Designing a minibinder against a small heat shock protein domain

An arginine, long and positively charged, stands at the end of the first strand of our target, an SHSP domain-containing protein from a Vulcanimicrobiota bacterium.

The target's sequence: MEFVIRGRCGRFEPNADAFLDEEREALVVTLEVAGVAPDSIRLAVEADRLLVAGRRFDTLPQRRGSFVLKEIAFGEFGREFTLPVPVDLERTSATYLDGLLSIVLPIAATAYIPTARTDVRIIVQRIVI

The starting minibinder, 85 residues long: GPDDLDPDADWFLLFREGKPPLLFFITQEDGEPLPEAFKDEFDAALLRIAREVDDPAEIERRAKRAARRLARKHGLSLKSIEMLQ

All structures and binding outcomes here are computed predictions, with nothing measured at the bench. Each trial alters the template, meaning the best design so far. At first this is the starting design, which cannot be placed on the target with confidence.

Is the binder worse than the template after D10Q/K19M/E32K/K39E? Yes, it is predicted to bind worse. These changes remove or reverse charges in the binder's first strand, loops and first helix. Neither design has a reliable placement, so contacts cannot tell us why.

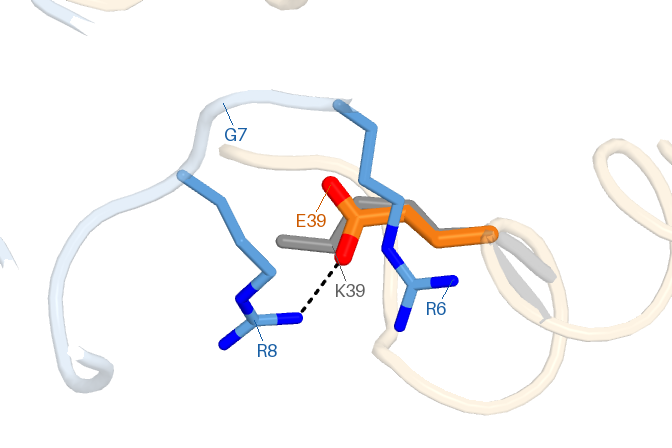
K39E near target R6, G7 and R8, with the old binder laid onto the new pose, the old side chain gray, the new one orange and target residues blue. Dashes in these pictures mark polar contacts in a single prediction; the discussion ignores those that don't recur across predictions.

Is binding gained or reduced with L13Y/P21M/P33D/D43E? Gained, in the prediction, and this becomes the template. The binder now has a definite position. Its Y13, in the first strand, pairs backbones with target I5, rests against L51 and hydrogen bonds to E80. In the binder's loops, M21 touches target E46 and makes a backbone hydrogen bond with it, while D33 forms salt bridges with target R8 and R11. Binder E43, in the first helix, lies against target V4 and bridges to R6. Acidic side chains plausibly suit this arginine-rich stretch, but no single change can take the credit.

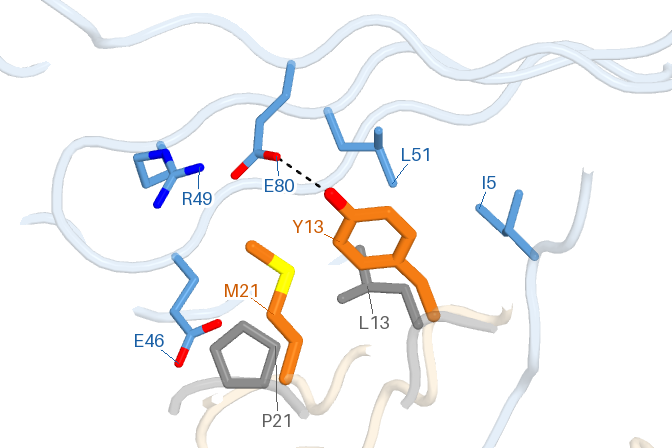
L13Y and P21M with target I5, E46, R49, L51 and E80.

How does binding shift, if at all, with A9W/F12W? It is predicted to shift downward. Binder A9, in a loop, pairs backbones with target C9, and binder F12, in the first strand, covers target V4 and R6. With both tryptophans, the placement becomes uncertain. Either large ring may crowd the paired strands.

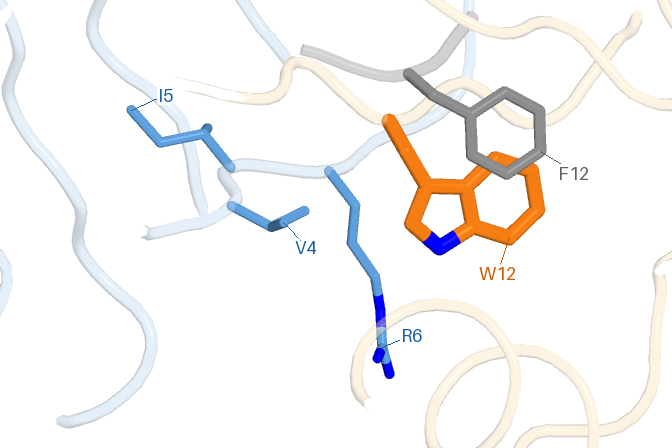
F12W with target V4, I5 and R6.

What happens if we go with Y13H/P20L/D33P/E43Q? Predicted binding gets weaker, and no dependable pose remains. Proline and glutamine lack the charge that binder D33 and E43 offer the target's arginines, and histidine may not reach target E80 as tyrosine does. Binder P20 only grazes target E46. Any of the changes could contribute.

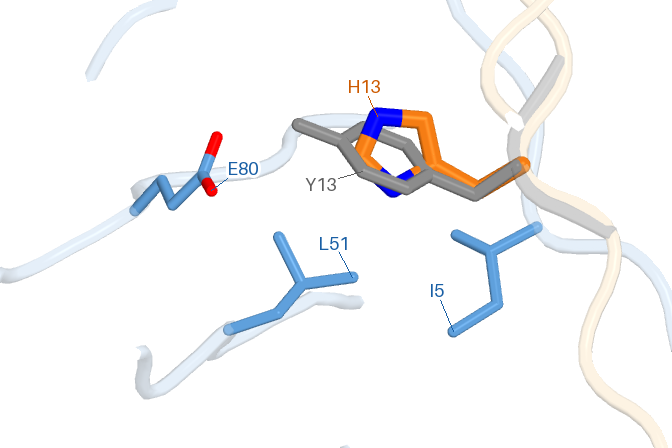
Y13H with target I5, L51 and E80, the variant laid onto the earlier design's pose.

Would P2L tighten or loosen the grip on the target? Tighten it, by prediction, so the template takes the leucine. Proline in this binder loop rests on target E80. Leucine keeps that contact, reaches target G78 and adds a backbone hydrogen bond with E80, although binder D10 stops touching target R8. The longer side chain may help, as may the backbone NH that proline lacks.

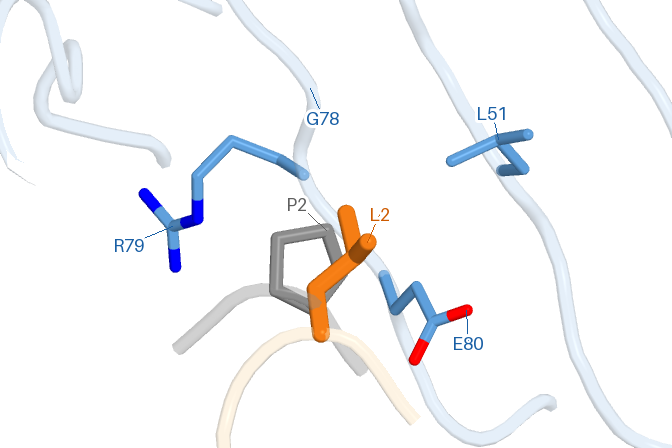
P2L with target L51, G78, R79 and E80.

Is the binder worse after L5I? Yes, its modelled binding is worse. Both side chains touch target C9 from a binder loop, and new contacts even appear elsewhere, such as binder F15 against target L51. The contacts do not explain the loss.

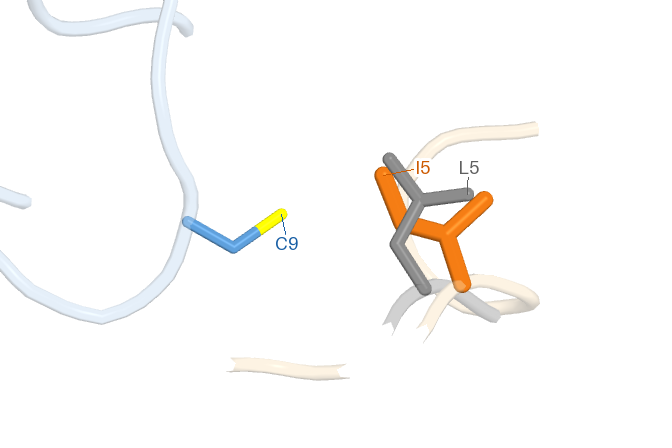
L5I beside target C9.

Is binding gained or reduced with E17D? Greatly reduced, the prediction says. Either acid in this binder loop hydrogen bonds to the backbone of target M1. Farther away, binder A9 loses its pairing with target C9, and binder L2 gives up target G78 and its hydrogen bond with E80, touching L51 instead. Binder W11 and Y13 gain hydrogen bonds, apparently without compensating. The shorter side chain may pull the interface out of alignment.

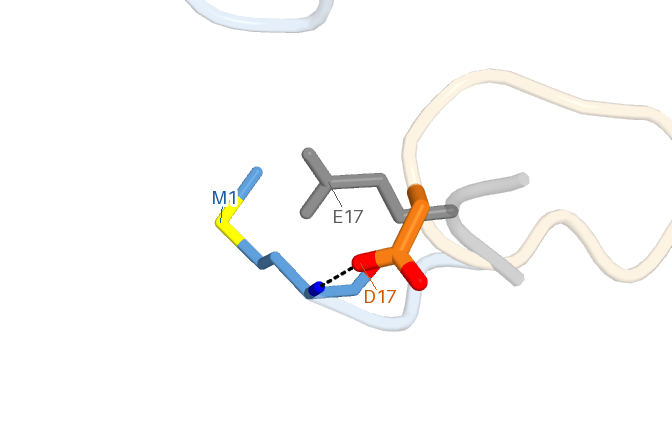
E17D beside target M1, the old binder laid onto the new pose.

How does binding shift, if at all, with F15R/M21P? It shifts far downward in the prediction, leaving no trustworthy placement. Binder F15, in the first strand, pairs backbones with target F3 and nestles among F3, A44, P114 and T115. A charged arginine probably suits that largely nonpolar patch poorly, although this trial cannot separate it from the proline introduced beside target E46.

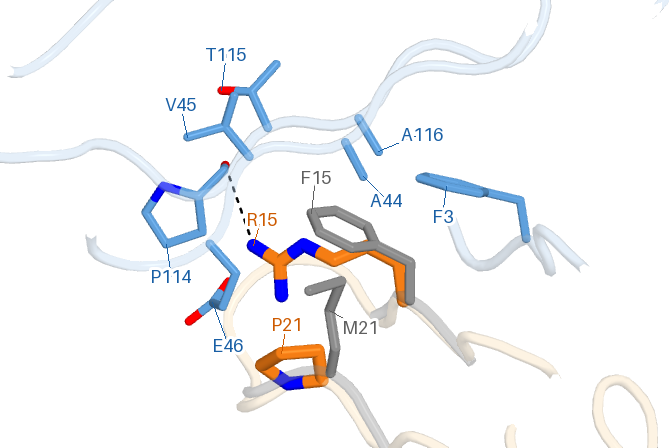
F15R and M21P with target F3, A44, E46, P114 and T115.

What happens if we go with Y13F/F15Y/D33Y/K39R? Computed binding gets much weaker. Binder F13 keeps its contacts with target I5 and L51 but has no hydroxyl for E80. Binder Y15 leaves target A44 and hydrogen bonds to the backbone of A116 and R117. Binder Y33 still touches target R8, but the salt bridges to R8 and R11 vanish. In the helix, binder R39 keeps lysine's bridge to target E76 while bringing positive charge close to R6 and R8. Poorer polar matching is a likely cause.

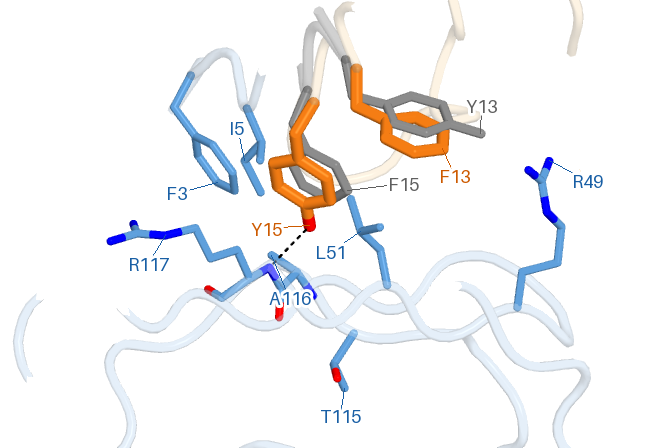
F15Y and Y13F with target F3, I5, L51, A116 and R117.

Would L2P/Y13L tighten or loosen the grip? It is predicted to loosen it greatly, and the pose becomes uncertain. An earlier template has a clear pose with P2 and differs from this variant only at binder position 13, which points to the tyrosine. Leucine is nonpolar enough for target L51, but its side chain cannot hydrogen bond to E80.

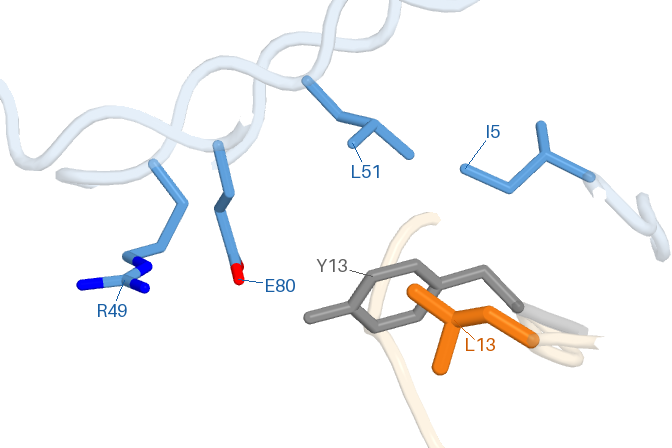
Y13L with target I5, R49, L51 and E80.

Is the binder worse after D8V? Yes, it is predicted to bind far worse. Binder D8, in a loop, holds target R8 through a salt bridge and a backbone hydrogen bond. Valine makes neither and leans on target G10. Binder L2 and Y13 also lose their hydrogen bonds with target E80, suggesting that the branched, nonpolar side chain disturbs more than its own loop.

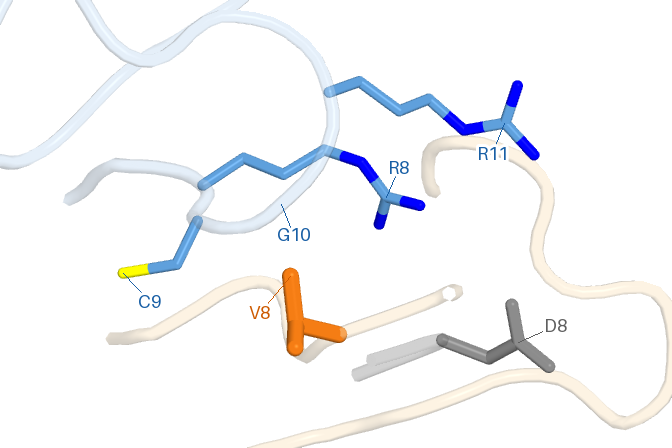
D8V with target R8, C9, G10 and R11.

Is binding gained or reduced with A9W/E43W? Sharply reduced, as modelled, with no reliable pose. Tryptophan cannot replace the salt bridge from binder E43 to target R6, and at binder position 9 it may obstruct pairing with target C9. Both variants containing A9W fare poorly, but neither tests it alone.

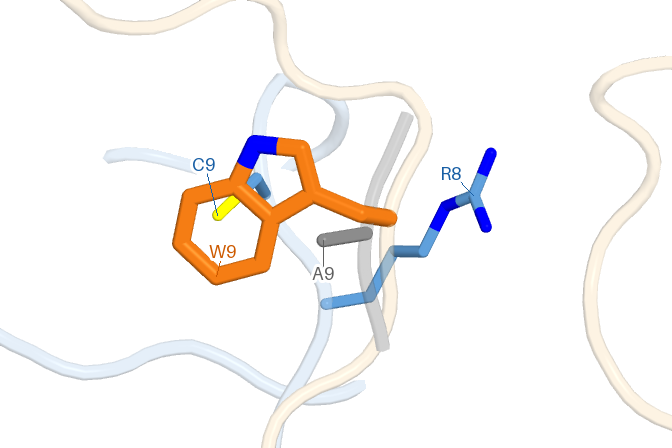
A9W with target R8 and C9, the variant laid onto the earlier design's pose.

How does binding shift, if at all, with L2V? The predicted shift is downward. Valine only brushes target C9, G78 and E80, and the backbone hydrogen bond with E80 disappears, though binder D10 and W11 gain contacts. Valine has a backbone NH too, so leucine's advantage probably depends on its reach.

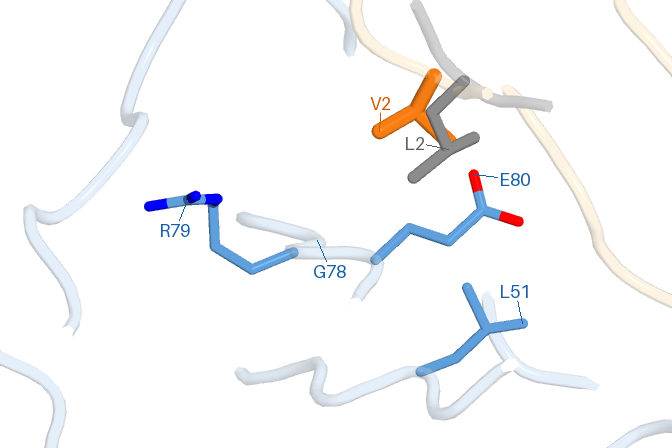
L2V with target L51, G78, R79 and E80.

What happens if we go with E32K? Nothing really; predicted binding is roughly unchanged, and the template stays. This binder loop residue trades a backbone hydrogen bond with target R8 for a glancing touch, while binder F15 gains contact with target L51. The glutamate has no salt bridge to the target to lose, which may be why reversing its charge is tolerated.

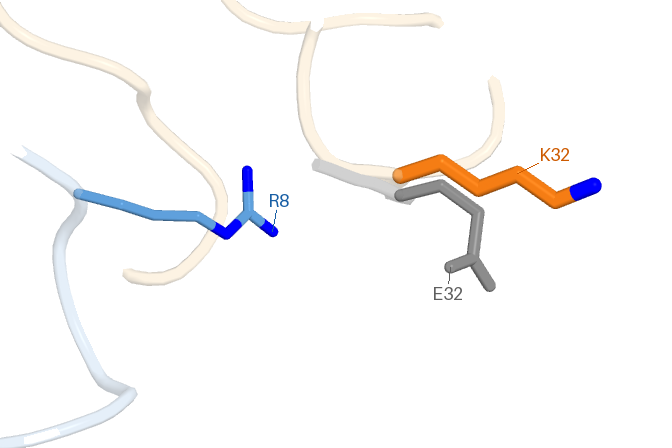
E32K beside target R8.

Would D8N/M21P tighten or loosen the grip? Tighten it, according to the prediction, and both changes enter the template. Binder N8 loses the salt bridge to target R8 but, unlike valine, keeps the backbone hydrogen bond. Binder P21 still rests on target E46, without methionine's hydrogen bond. Binder D10, F15 and R51 gain contact with target R8, L51 and E2, respectively, while binder E32 loses its bond with R8. We cannot divide the credit, but position 8 evidently need not be charged, and F15R now looks the likelier cause of the F15R/M21P loss.

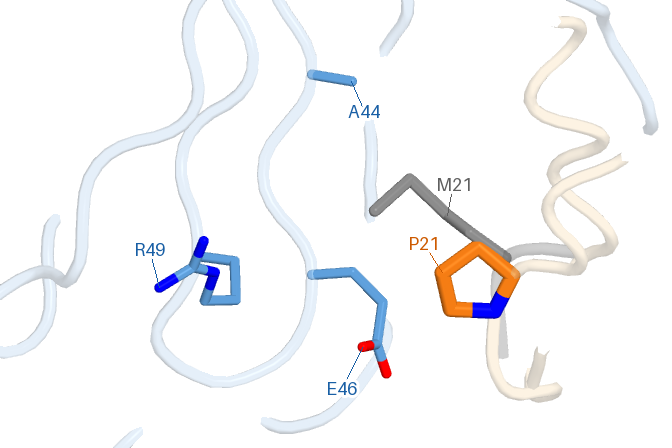
M21P with target A44, E46 and R49.

Is the binder worse after F25W? No, it is predicted to bind better, and the template adopts the change. Neither ring, in the binder's second strand, keeps steady contact with the target, and binder E17 loses its backbone pairing with target M1. The contacts offer no explanation, though tryptophan might support the binder's own fold.

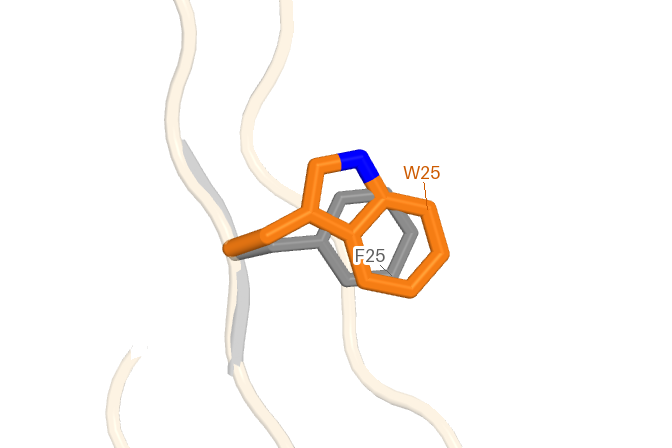
F25W, with no target residue close enough to be drawn.

Is binding gained or reduced with D6Q? Reduced, in the prediction. Both residues only skim target C9 from a binder loop. Binder N8 gains hydrogen bonds with target R8 and C9, while binder G31 loses its bond with target R11. This mixed exchange leaves the cause unclear.

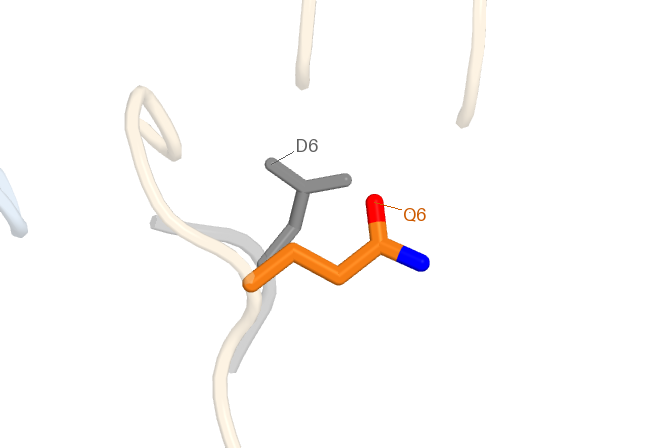
D6Q, with no target residue near enough to appear.

How does binding shift, if at all, with R16M? It is not expected to shift appreciably, and the template stays. Either side chain in this binder loop scarcely meets target E2, so the arginine's charge probably contributes little.

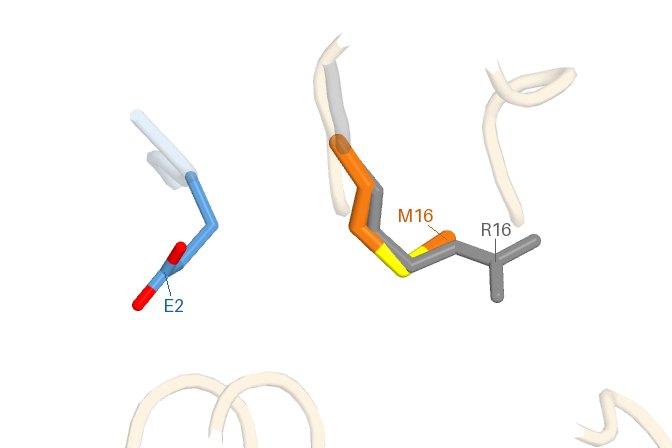
R16M beside target E2.

The best design overall is the template that takes on F25W. It carries P2L/D8N/L13Y/F25W/P33D/D43E, with position 21 back at its original proline. Its interface is confidently modelled, and it is predicted to bind far better than the starting design.

Its sequence: GLDDLDPNADWFYLFREGKPPLLFWITQEDGEDLPEAFKDEFEAALLRIAREVDDPAEIERRAKRAARRLARKHGLSLKSIEMLQ

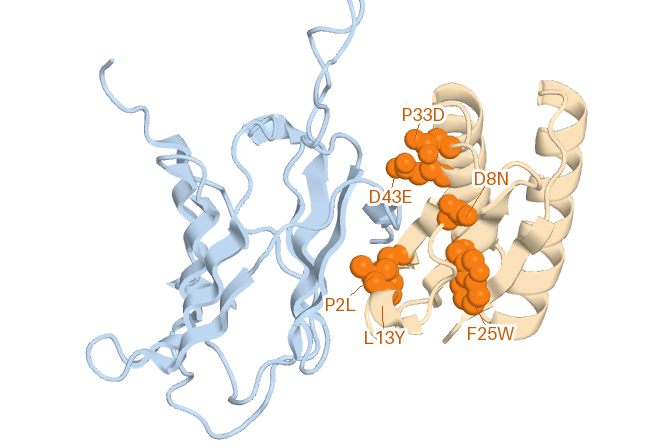
The whole final complex, with the target pale blue, the binder pale orange and side chains that differ from the start as orange spheres.

So what does this target want? The predictions favor a binder strand running antiparallel to the target's first strand, with binder A9, W11, Y13 and F15 pairing backbones with target C9, G7, I5 and F3. They favor tyrosine at position 13, to touch target L51 and hydrogen bond to E80, and phenylalanine at 15, for the nonpolar patch of target F3, I5, A44 and L51. Before the strand, they prefer leucine at 2 and a small polar residue at 8. After it, they prefer glutamate at 17 and, away from the interface, tryptophan at 25.

Around that strand, the favored design meets charge with opposite charge. Binder D10 and D33 engage target R8, with D33 also reaching R11, and binder E36, D40 and E43 surround target R6. Binder K39 and R51 bridge to target E76 and E2, while binder L46 and L47 cover target V4. Many of these positions are never varied alone, so their individual worth is uncertain.

The predictions disfavor valine at binder positions 2 and 8, isoleucine at 5, glutamine at 6 and aspartate at 17. Less certainly, since the changes come in groups, they also argue against tryptophan at 9 or 12, a charge or hydroxyl at 15, and removing the acids at 33 and 43.